Researcher: The target is an XRE family transcriptional regulator from Cyanophyceae: MLTDAPKVIRWRLREVMARKRITGRDLASALDLHETSISRLRASDTMPRLDGEQLNALCQALDCTPGDLLEYIPDDAGQGG

The starting design is an antibody Fv: VH: QVQLVQSGAEVKKPGSSVKVSCKASGGSIRTIVLSWVRQAPGQGLEWMGWIIPVLGRTNYAQKFQGRVIITADESSNTAYMELNSLKSEDTAVYYCAKRRKSEDPLTSFDLYHAFDIWGQGTMVTVSS VL: DIVLTQTPLSLPVSLGDQASISCRSSQSLLSSDGKNRLHWYLQKPGQSPKLLIYKASNRESGVPDRFSGSGSGTDFTLKISRVEAEDLGVYFCSQSTYNPPITFGAGTKLELK

Computed backbone of the complex, before any changes:
């Protein structure tokens, strides 16, 4: 558990894969990637360098939306009430 | 080397359904992505949808959404395409086709849908 | 949907001729990775399509080097340096961007004069 700054977009691939019970091996096969590439993508808590086409491919394979994979936490989120 | 063998020709009446099979050999259906593409007599090719069998994920062309069901059965190593509410304009040869694997799987999501292996085609004729 | 327009629709040739087939896309097929998601197929009478060129310029294994693909963005060309009898048939271009659906050109029939 890291206390990193809330100024980053959180990357939730590990959580989405776990919730959907999709293994790294099967996702790698679906995306025509090596398993180590999925392991690297899954290990990060911050968004890796992905373009829109790559993000689309992940969403199609996982049957999810970009909002399932990304979480924005604004600095001042606690004030409104 | 994967090979795709399809079920035989079918003659159907309007309003009925057809289910075409595509059996893979020389490799597991789990390791490939399959599309269905049809060709009306004397006409071009029309993509209908794909399935990722290992994940059970499908994507259908909007034109066929609601009429097409693409499935896969790992135990028989076979994919299926079912087209419902048939009309005369559905008369066509139906192909299953395998997505070409990326030549460089370590560097990026180099995804593209070029079809390197095709089934022999299944003629479906819809007539009254 | 991305529309692919092939010209000509019919291309009569003599054996040994050079042939050139155009495919024009209604939208750019150039992806962020610098690759064009445009592919070429040959369909001989009574046969399934056969992949010739993938991603605009890459020859599929077993395809003779007299076939070459070029172009980028919206304009693509397939060339055959010296047509042989086995090259006769209908050539299709295809695009496979992630959205919208995969589409094909109407085809170009390469036939003897």
């Amino acid at each position: 558990m890291l206390t990193d700054a809330p100024k980053v977009i959180r990357w939730r691939l590990r959580e989405v894969m776990a919730r959907k019970r999709i293994t790294g091996r099967d996702l790698a096969s679906a995306l025509d990637l090596h398993e180590t590439s999925i392991s690297r993508l899954r290990a990060s808590d911050t968004m890796p360098r992905l373009d829109g086409e790559q993000l689309n491919a992940l969403c199609q394979a996982l049957d999810c939306t970009p909002g399932d994979l990304l979480e924005y936490i604004p600095d001042d989120a606690g004030q409104g009430g | 080397q994967v090979q795709l063998v399809q079920s035989g020709a079918e003659v159907k009446k309007p309003g009925s359904s057809v289910k075409v099979s595509c059996k893979a050999s020389g490799g597991s259906i789990r390791t490939i992505v399959l599309s269905w593409v049809r060709q009306a007599p004397g006409q071009g090719l029309e993509w209908m949808g794909w399935i990722i069998p290992v994940l059970g994920r499908t994507n259908y062309a909007q034109k066929f959404q609601g009429r097409v069901i693409i499935t896969a059965d790992e135990s028989s190593n076979t994919a299926y395409m079912e087209l419902n509410s048939l009309k005369s304009e559905d008369t066509a040869v139906y192909y299953c086709a395998k997505r070409r694997k990326s030549e460089d799987p370590l560097t990026s999501f180099d995804l593209y849908h070029a079809f390197d292996i095709w089934g022999q085609g299944t003629m479906v004729t819809v007539s009254s | 949907d991305i529309v692919l327009t092939q010209t000509p629709l019919s291309l009569p040739v003599s054996l040994g001729d050079q042939a050139s087939i155009s495919c024009r896309s209604s939208q750019s097929l150039l992806s962020s990775d610098g690759k064009n998601r445009l592919h070429w197929y040959l369909q001989k009478p009574g046969q399934s399509p056969k992949l010739l060129i993938y991603k605009a310029s890459n020859r599929e294994s077993g395809v003779p080097d007299r076939f070459s693909g070029s172009g980028s963005g919206t304009d693509f060309t397939l060339k055959i340096s010296r047509v042989e009898a086995e090259d006769l048939g209908v050539y299709f271009c295809s695009q496979s961007t992630y959205n919208p659906p995969i589409t094909f050109g109407a085809g170009t029939k390469l036939e003897l004069k």

Where does it sit?

Modeller: On a largely helical surface. Hydrophobic target residues, including Leu31, Leu33, Leu41 and Leu58, meet the third heavy-chain loop, CDR-H3. CDR-H2 covers target Ala30 and Ala61, while the light chain approaches Asp51 and Glu53. Numbering runs sequentially along each chain rather than following an antibody scheme. The structures and binding effects, however plausible, are computed and not measured.

Researcher: With the start as our working design, what does light Ser32→Arg/Tyr98→Leu do?

Modeller: It is predicted to leave binding about the same, so neither mutation is kept. Light Ser32 gives up hydrogen bonds to target Asp51 and Glu53, and the arginine merely rests against Asp51. Light Leu98 retains Glu53, loses Asn56 and makes a backbone hydrogen bond to Gln60. A new salt bridge from light Arg37 to Glu53 may offset the losses.

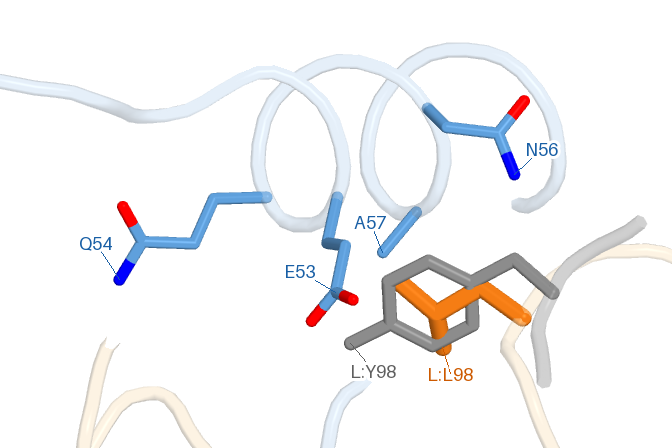
Light Tyr98→Leu near target Glu53, Gln54, Asn56 and Ala57, with the old side chain gray, the new one orange and the target's residues blue. The close-ups each come from a single predicted structure, whose polar contacts are dashed; the text counts only contacts that most of the models share.

Researcher: What about light Ser31→Ala, in CDR-L1?

Modeller: Predicted binding hardly moves, and the serine stays. Removing its hydroxyl removes a hydrogen bond to target Glu53, which suggests that this bond contributes little.

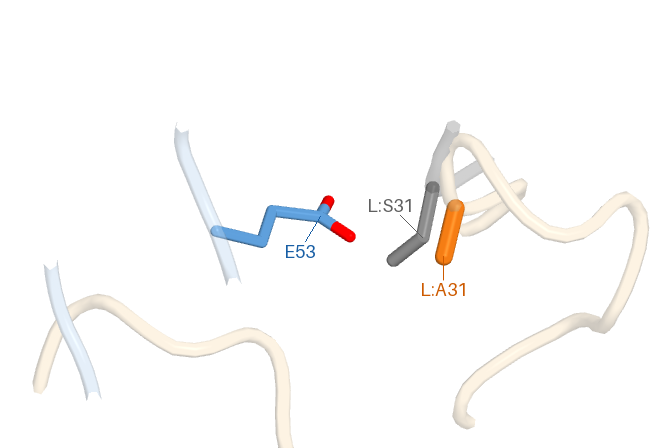
Light Ser31→Ala beside target Glu53.

Researcher: And heavy Ile52→Lys, in CDR-H2?

Modeller: That is predicted to impair binding. The isoleucine lies against target Ala30 and Ala61, whereas lysine keeps only Ala30. Heavy Leu111 also shifts from target Leu31 toward Glu53 and Gln54. A charged, flexible side chain is probably a poor partner for the alanines' methyl groups, so Ile52 remains.

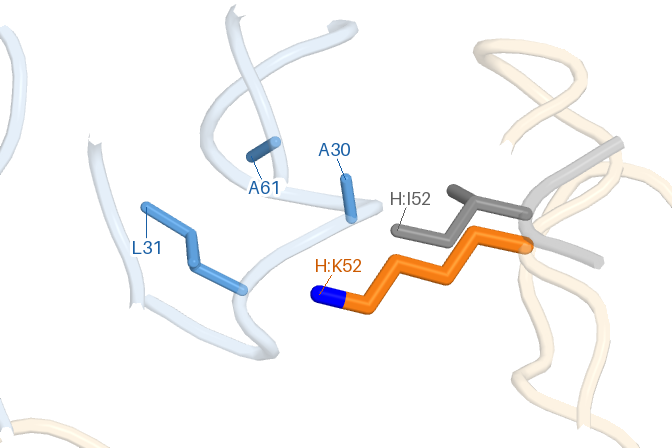
Heavy Ile52→Lys with target Ala30, Leu31 and Ala61.

Researcher: How does heavy Arg57→Ser fare, in the same loop?

Modeller: This mutant is expected to be a stronger binder and becomes the working design. Serine preserves the hydrogen bond to the backbone of target Ala61, though it gives up the arginine's contact with Asp63. Light Tyr98 gains a backbone hydrogen bond to target Asn56. Perhaps a short donor does the same job with less flexibility to lose.

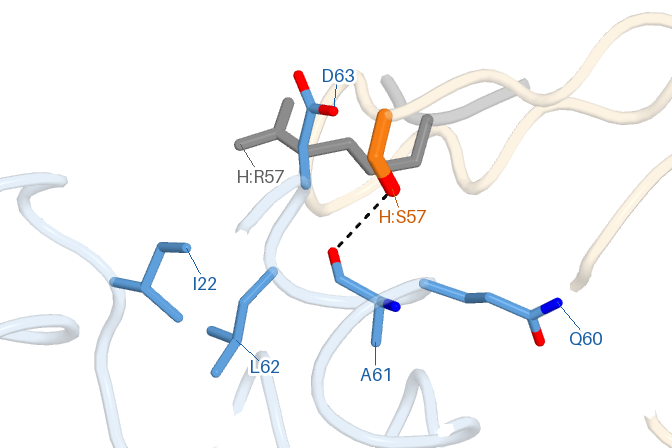
Heavy Arg57→Ser near target Gln60, Ala61, Leu62 and Asp63.

Researcher: What happens with heavy Leu55→Trp?

Modeller: It is predicted to impair binding severely, so leucine stays. Leu55 nestles against target Ile22, Asp26, Ala30 and Ala61. Tryptophan keeps these, adds Leu27 and hydrogen-bonds to the Ala61 backbone. The contacts therefore don't explain the result, although the large ring may be hard to accommodate.

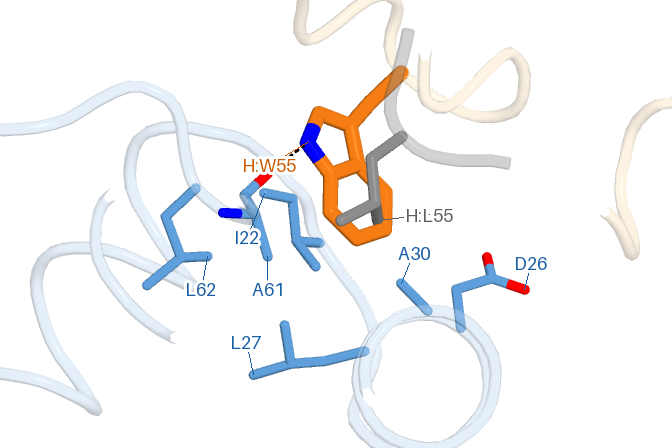
Heavy Leu55→Trp among target Ile22, Asp26, Leu27, Ala30 and Ala61.

Researcher: Suppose we combine heavy Thr107→Ser/Ser108→Phe/Asp110→Asn with light Pro100→Leu?

Modeller: Together they are predicted to improve binding, and all are carried forward. Heavy Ser108 only grazes target Asp32 and Leu33, but phenylalanine reaches Leu41, Leu50 and Gln54, with a backbone hydrogen bond to Gln54. Light Leu100 settles against target Gln60, whose backbone gains a hydrogen bond from heavy Asn59. Heavy Ser107 and Asn110 make little or no contact. Covering hydrophobic surface with the ring is an attractive explanation, but no mutation is isolated here.

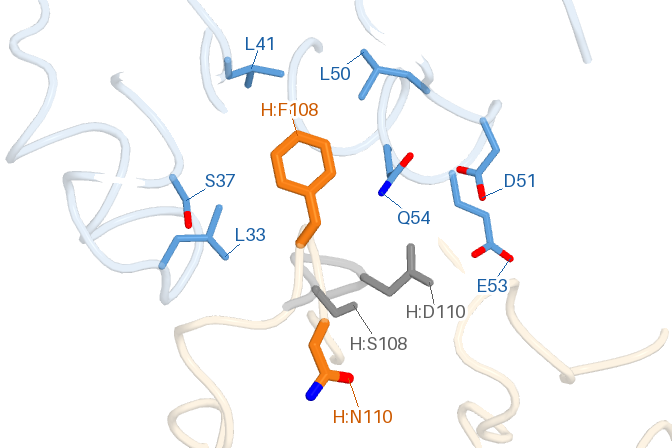
Heavy Ser108→Phe/Asp110→Asn near target Leu33, Leu41, Leu50 and Gln54.

Researcher: On that background, what about heavy Val33→Ala/Ser102→Arg?

Modeller: We would expect a weaker binder, and the pair is dropped. Heavy Ala33 loses the valine's faint contact with target Ala30. Arg102 keeps the serine's contacts with target Asp32 and adds a hydrogen bond to its backbone, but forms no salt bridge. Meanwhile heavy Ile52 leaves target Ala61 and heavy Pro105 leaves Leu33, and those nonpolar losses may outweigh the gain.

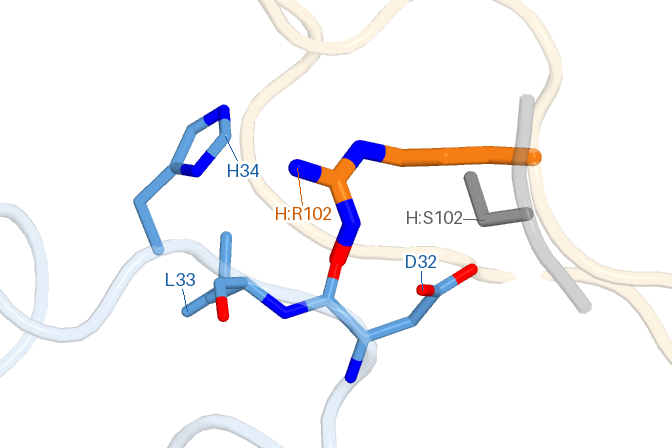
Heavy Ser102→Arg beside target Asp32, Leu33 and His34.

Researcher: And heavy Ile52→Leu/Ser102→Tyr/Pro105→Gly with light Ser31→Gln?

Modeller: The set is predicted to impair binding and is not adopted. Heavy Leu52 still covers target Ala30 and Ala61, and light Gln31 makes closer contact with Glu53. However, heavy Tyr102 loses the backbone hydrogen bond to target Asp32. Gly105 retains the main-chain bond with target His34 but lacks the proline ring that lies against Leu33 and His34. A looser CDR-H3 is one possible cause.

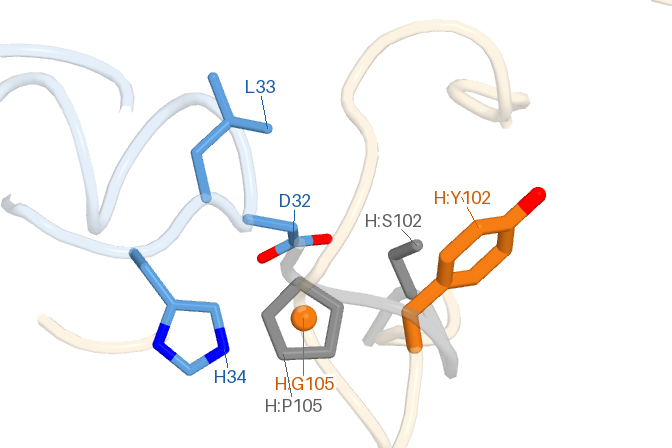
Heavy Pro105→Gly/Ser102→Tyr along target Asp32, Leu33 and His34.

Researcher: What does heavy Leu106→Asp do alone?

Modeller: Binding is predicted to be essentially unchanged, and we keep leucine. It rests against target His34, while aspartate just brushes His34 and Ser37. Tolerance of so different a side chain suggests a peripheral position.

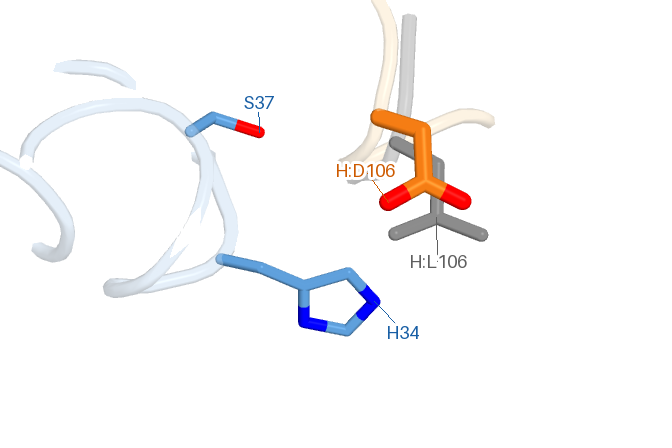
Heavy Leu106→Asp near target His34 and Ser37.

Researcher: How about heavy Ser57→Gly/Pro105→Val?

Modeller: That mutant is expected to be a weaker binder, so the working design stands. Glycine cannot supply the side-chain hydrogen bond to the target Ala61 backbone, and heavy Asn59 loses its bond to Gln60. Heavy Val105 keeps the main-chain bond with target His34 but leans on Asp32 and Leu33 instead of Leu33 and His34. Either the missing hydroxyl or the loss of proline's rigidity could be responsible.

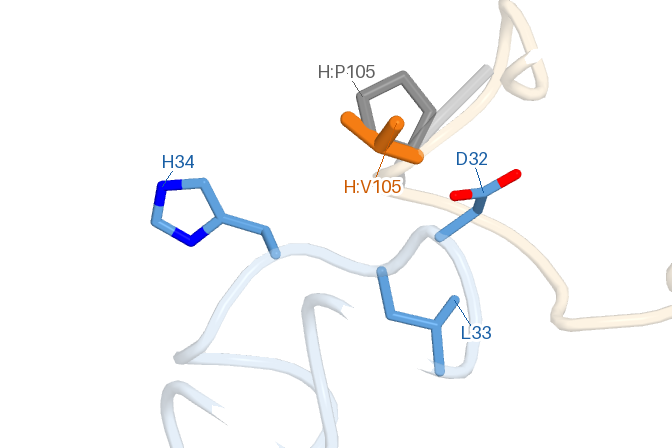
Heavy Pro105→Val beside target Asp32, Leu33 and His34.

Researcher: What comes of light Ser31→Ala/Leu100→Ser?

Modeller: No real change in binding is predicted, and neither is retained. Light position 31 only skims target Glu53 with either residue. Light Ser100 loses touch with target Gln60, as does heavy Asn59. This hints that light Leu100 is not essential to the earlier predicted gain.

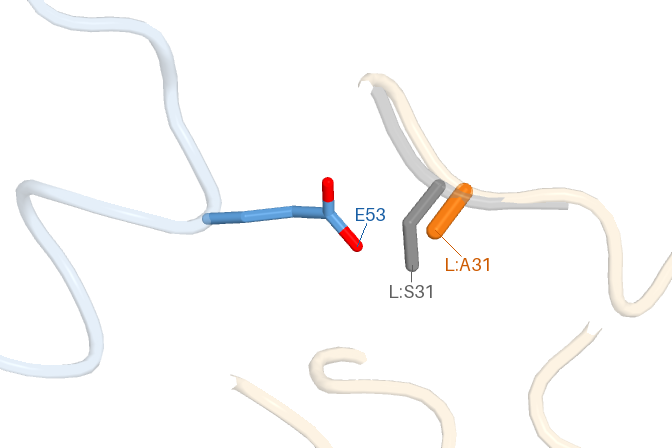
Light Ser31→Ala next to target Glu53.

Researcher: And heavy Val33→Phe/Trp50→Ala/Ile52→Tyr/Arg99→Gly?

Modeller: A much weaker binder is expected, and the mutant is set aside. Heavy Arg99 hydrogen-bonds to the target Ala30 backbone and forms a salt bridge with Asp32; glycine does neither. Heavy Ala50 loses the tryptophan's contact with target Gln60, and Phe33 finds no steady partner. Tyr52 bonds to the Ala30 backbone but leaves Ala61. Losing the arginine plausibly matters, though its share cannot be separated.

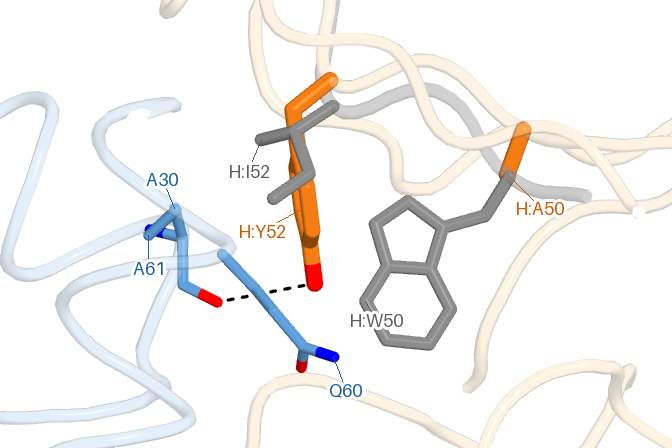
Heavy Ile52→Tyr/Trp50→Ala near target Ala30, Gln60 and Ala61.

Researcher: What about heavy Ile32→Ser/Phe109→Leu?

Modeller: These are predicted to improve binding, and both enter the working design. Heavy position 32 has no steady contact before or after. Phe109 lies among target Leu31, Leu33, Leu41, Gln54 and Leu58, whereas the smaller leucine sits against Glu53 and Gln54. Heavy Phe108 now reaches target Ile38, and Asn110 hydrogen-bonds to the Leu31 backbone, although CDR-H2 sheds some contacts. Adjacent rings may have been competing for the same hydrophobic patch, but Ser32 could also contribute indirectly.

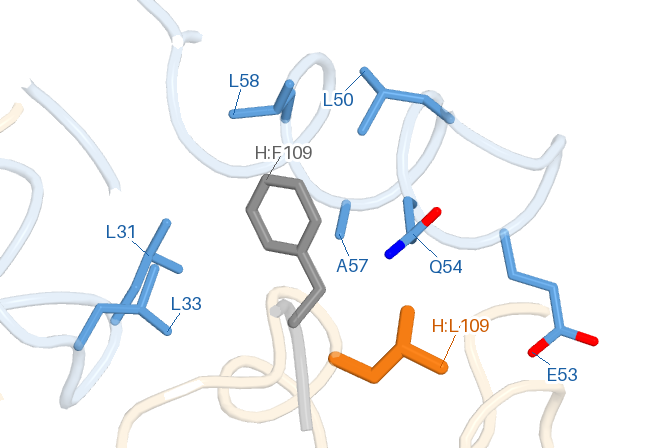
Heavy Phe109→Leu with target Leu31, Leu33, Glu53, Gln54 and Leu58.

Researcher: From there, what does heavy Asn110→Tyr do?

Modeller: The prediction is that it impairs binding, so asparagine stays. Its amide hydrogen-bonds to the backbone of target Leu31 and Asp32, while tyrosine only lies against them. Heavy Arg99 also loses its bonds to target Ala30 and Asp32, and heavy Pro105 its bond with His34. The bulky ring seems to disrupt this polar network, and new light-chain hydrogen bonds to Glu53 apparently don't compensate.

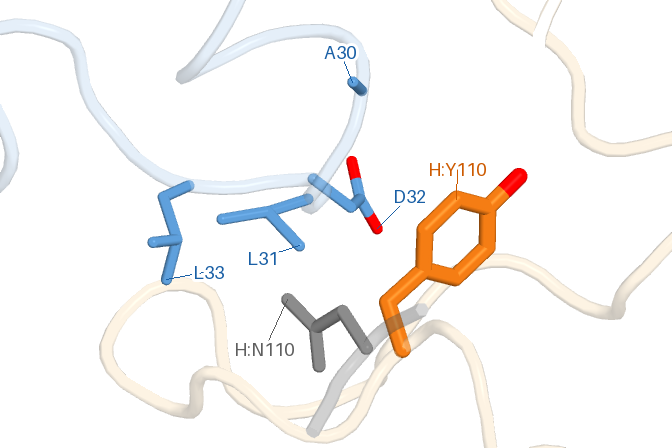
Heavy Asn110→Tyr along target Ala30, Leu31, Asp32 and Leu33.

Researcher: And heavy Arg30→Ala/Ile52→Leu/Ser107→Leu with light Tyr98→Trp?

Modeller: This combination is predicted to impair binding greatly and is discarded. Heavy Ala30 cannot make the arginine's salt bridge with target Asp26, and heavy Pro105 again loses its bond with His34. Heavy Leu52 and light Trp98 reproduce their predecessors' contacts, while heavy Leu107 remains marginal. The missing salt bridge is a reasonable suspect, though not an isolated one.

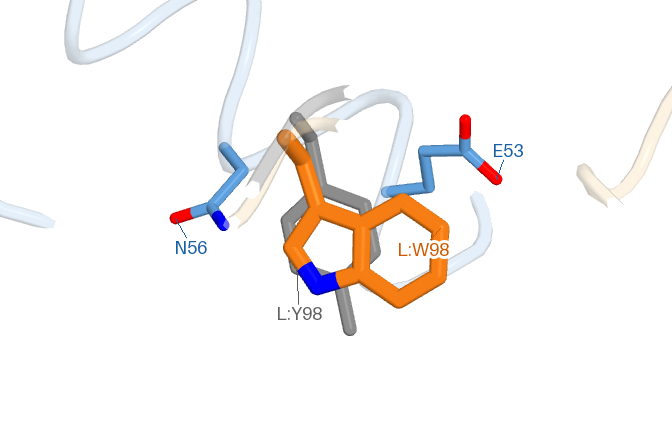
Light Tyr98→Trp beside target Glu53 and Asn56.

Researcher: What of heavy Arg30→Lys/Ser102→Asn/Phe108→Ile with light Ser31→Tyr?

Modeller: It is expected to be a far weaker binder, so nothing is carried over. Despite its charge, heavy Lys30 fails to hold target Asp26. Heavy Ile108 keeps target Gln54 and Leu58 but loses the ring's reach to Leu33, Ile38 and Leu41. Heavy Tyr112 also loses a hydrogen bond to target Asn56. Heavy Asn102 preserves the Asp32 contacts, and light Tyr31 leans on Glu53. The lost salt bridge and poorer hydrophobic filling could both contribute.

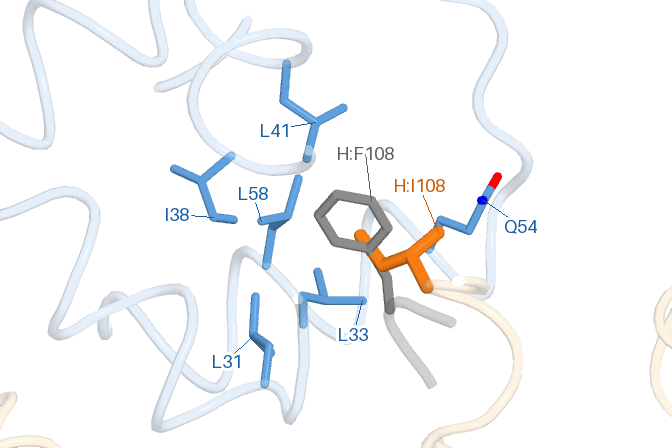
Heavy Phe108→Ile among target Leu33, Ile38, Leu41, Gln54 and Leu58.

Researcher: Which design is best overall?

Modeller: The working design, with heavy Ile32→Ser/Arg57→Ser/Thr107→Ser/Ser108→Phe/Phe109→Leu/Asp110→Asn and light Pro100→Leu. It is expected to be a far stronger binder than the start, and its interface is modelled with confidence.

Its sequence is: VH: QVQLVQSGAEVKKPGSSVKVSCKASGGSIRTSVLSWVRQAPGQGLEWMGWIIPVLGSTNYAQKFQGRVIITADESSNTAYMELNSLKSEDTAVYYCAKRRKSEDPLSFLNLYHAFDIWGQGTMVTVSS VL: DIVLTQTPLSLPVSLGDQASISCRSSQSLLSSDGKNRLHWYLQKPGQSPKLLIYKASNRESGVPDRFSGSGSGTDFTLKISRVEAEDLGVYFCSQSTYNLPITFGAGTKLELK

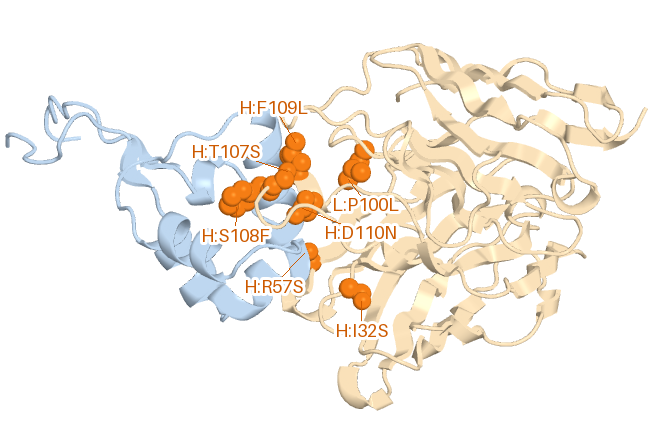
The whole final complex, with the target pale blue, the binder pale orange and side chains that differ from the start as orange spheres.

Researcher: So what does this target want from a binder?

Modeller: The predictions favor an aromatic ring at heavy 108, facing target Leu33, Ile38, Leu41 and Leu58, with a smaller leucine at heavy 109, though neither is tested alone. Around target Ala30 and Ala61, they favor moderately sized aliphatic residues, heavy Ile52 and Leu55.

They also favor compact hydrogen-bond donors facing the target's backbone: heavy Ser57 at Ala61, and heavy Asn110 at Leu31 and Asp32. Evidence from combined mutations supports keeping heavy Arg30 and Arg99 opposite target Asp26 and Asp32, along with heavy Ser102 and Pro105 beside the Asp32 to His34 loop. Heavy 106 and light 31 and 100 appear more forgiving.

The clearest things to avoid are lysine at heavy 52 and bulky rings at heavy 55 or 110. Extra contacts alone do not ensure better predicted binding; a side chain also has to suit its space and leave the neighboring hydrogen bonds intact.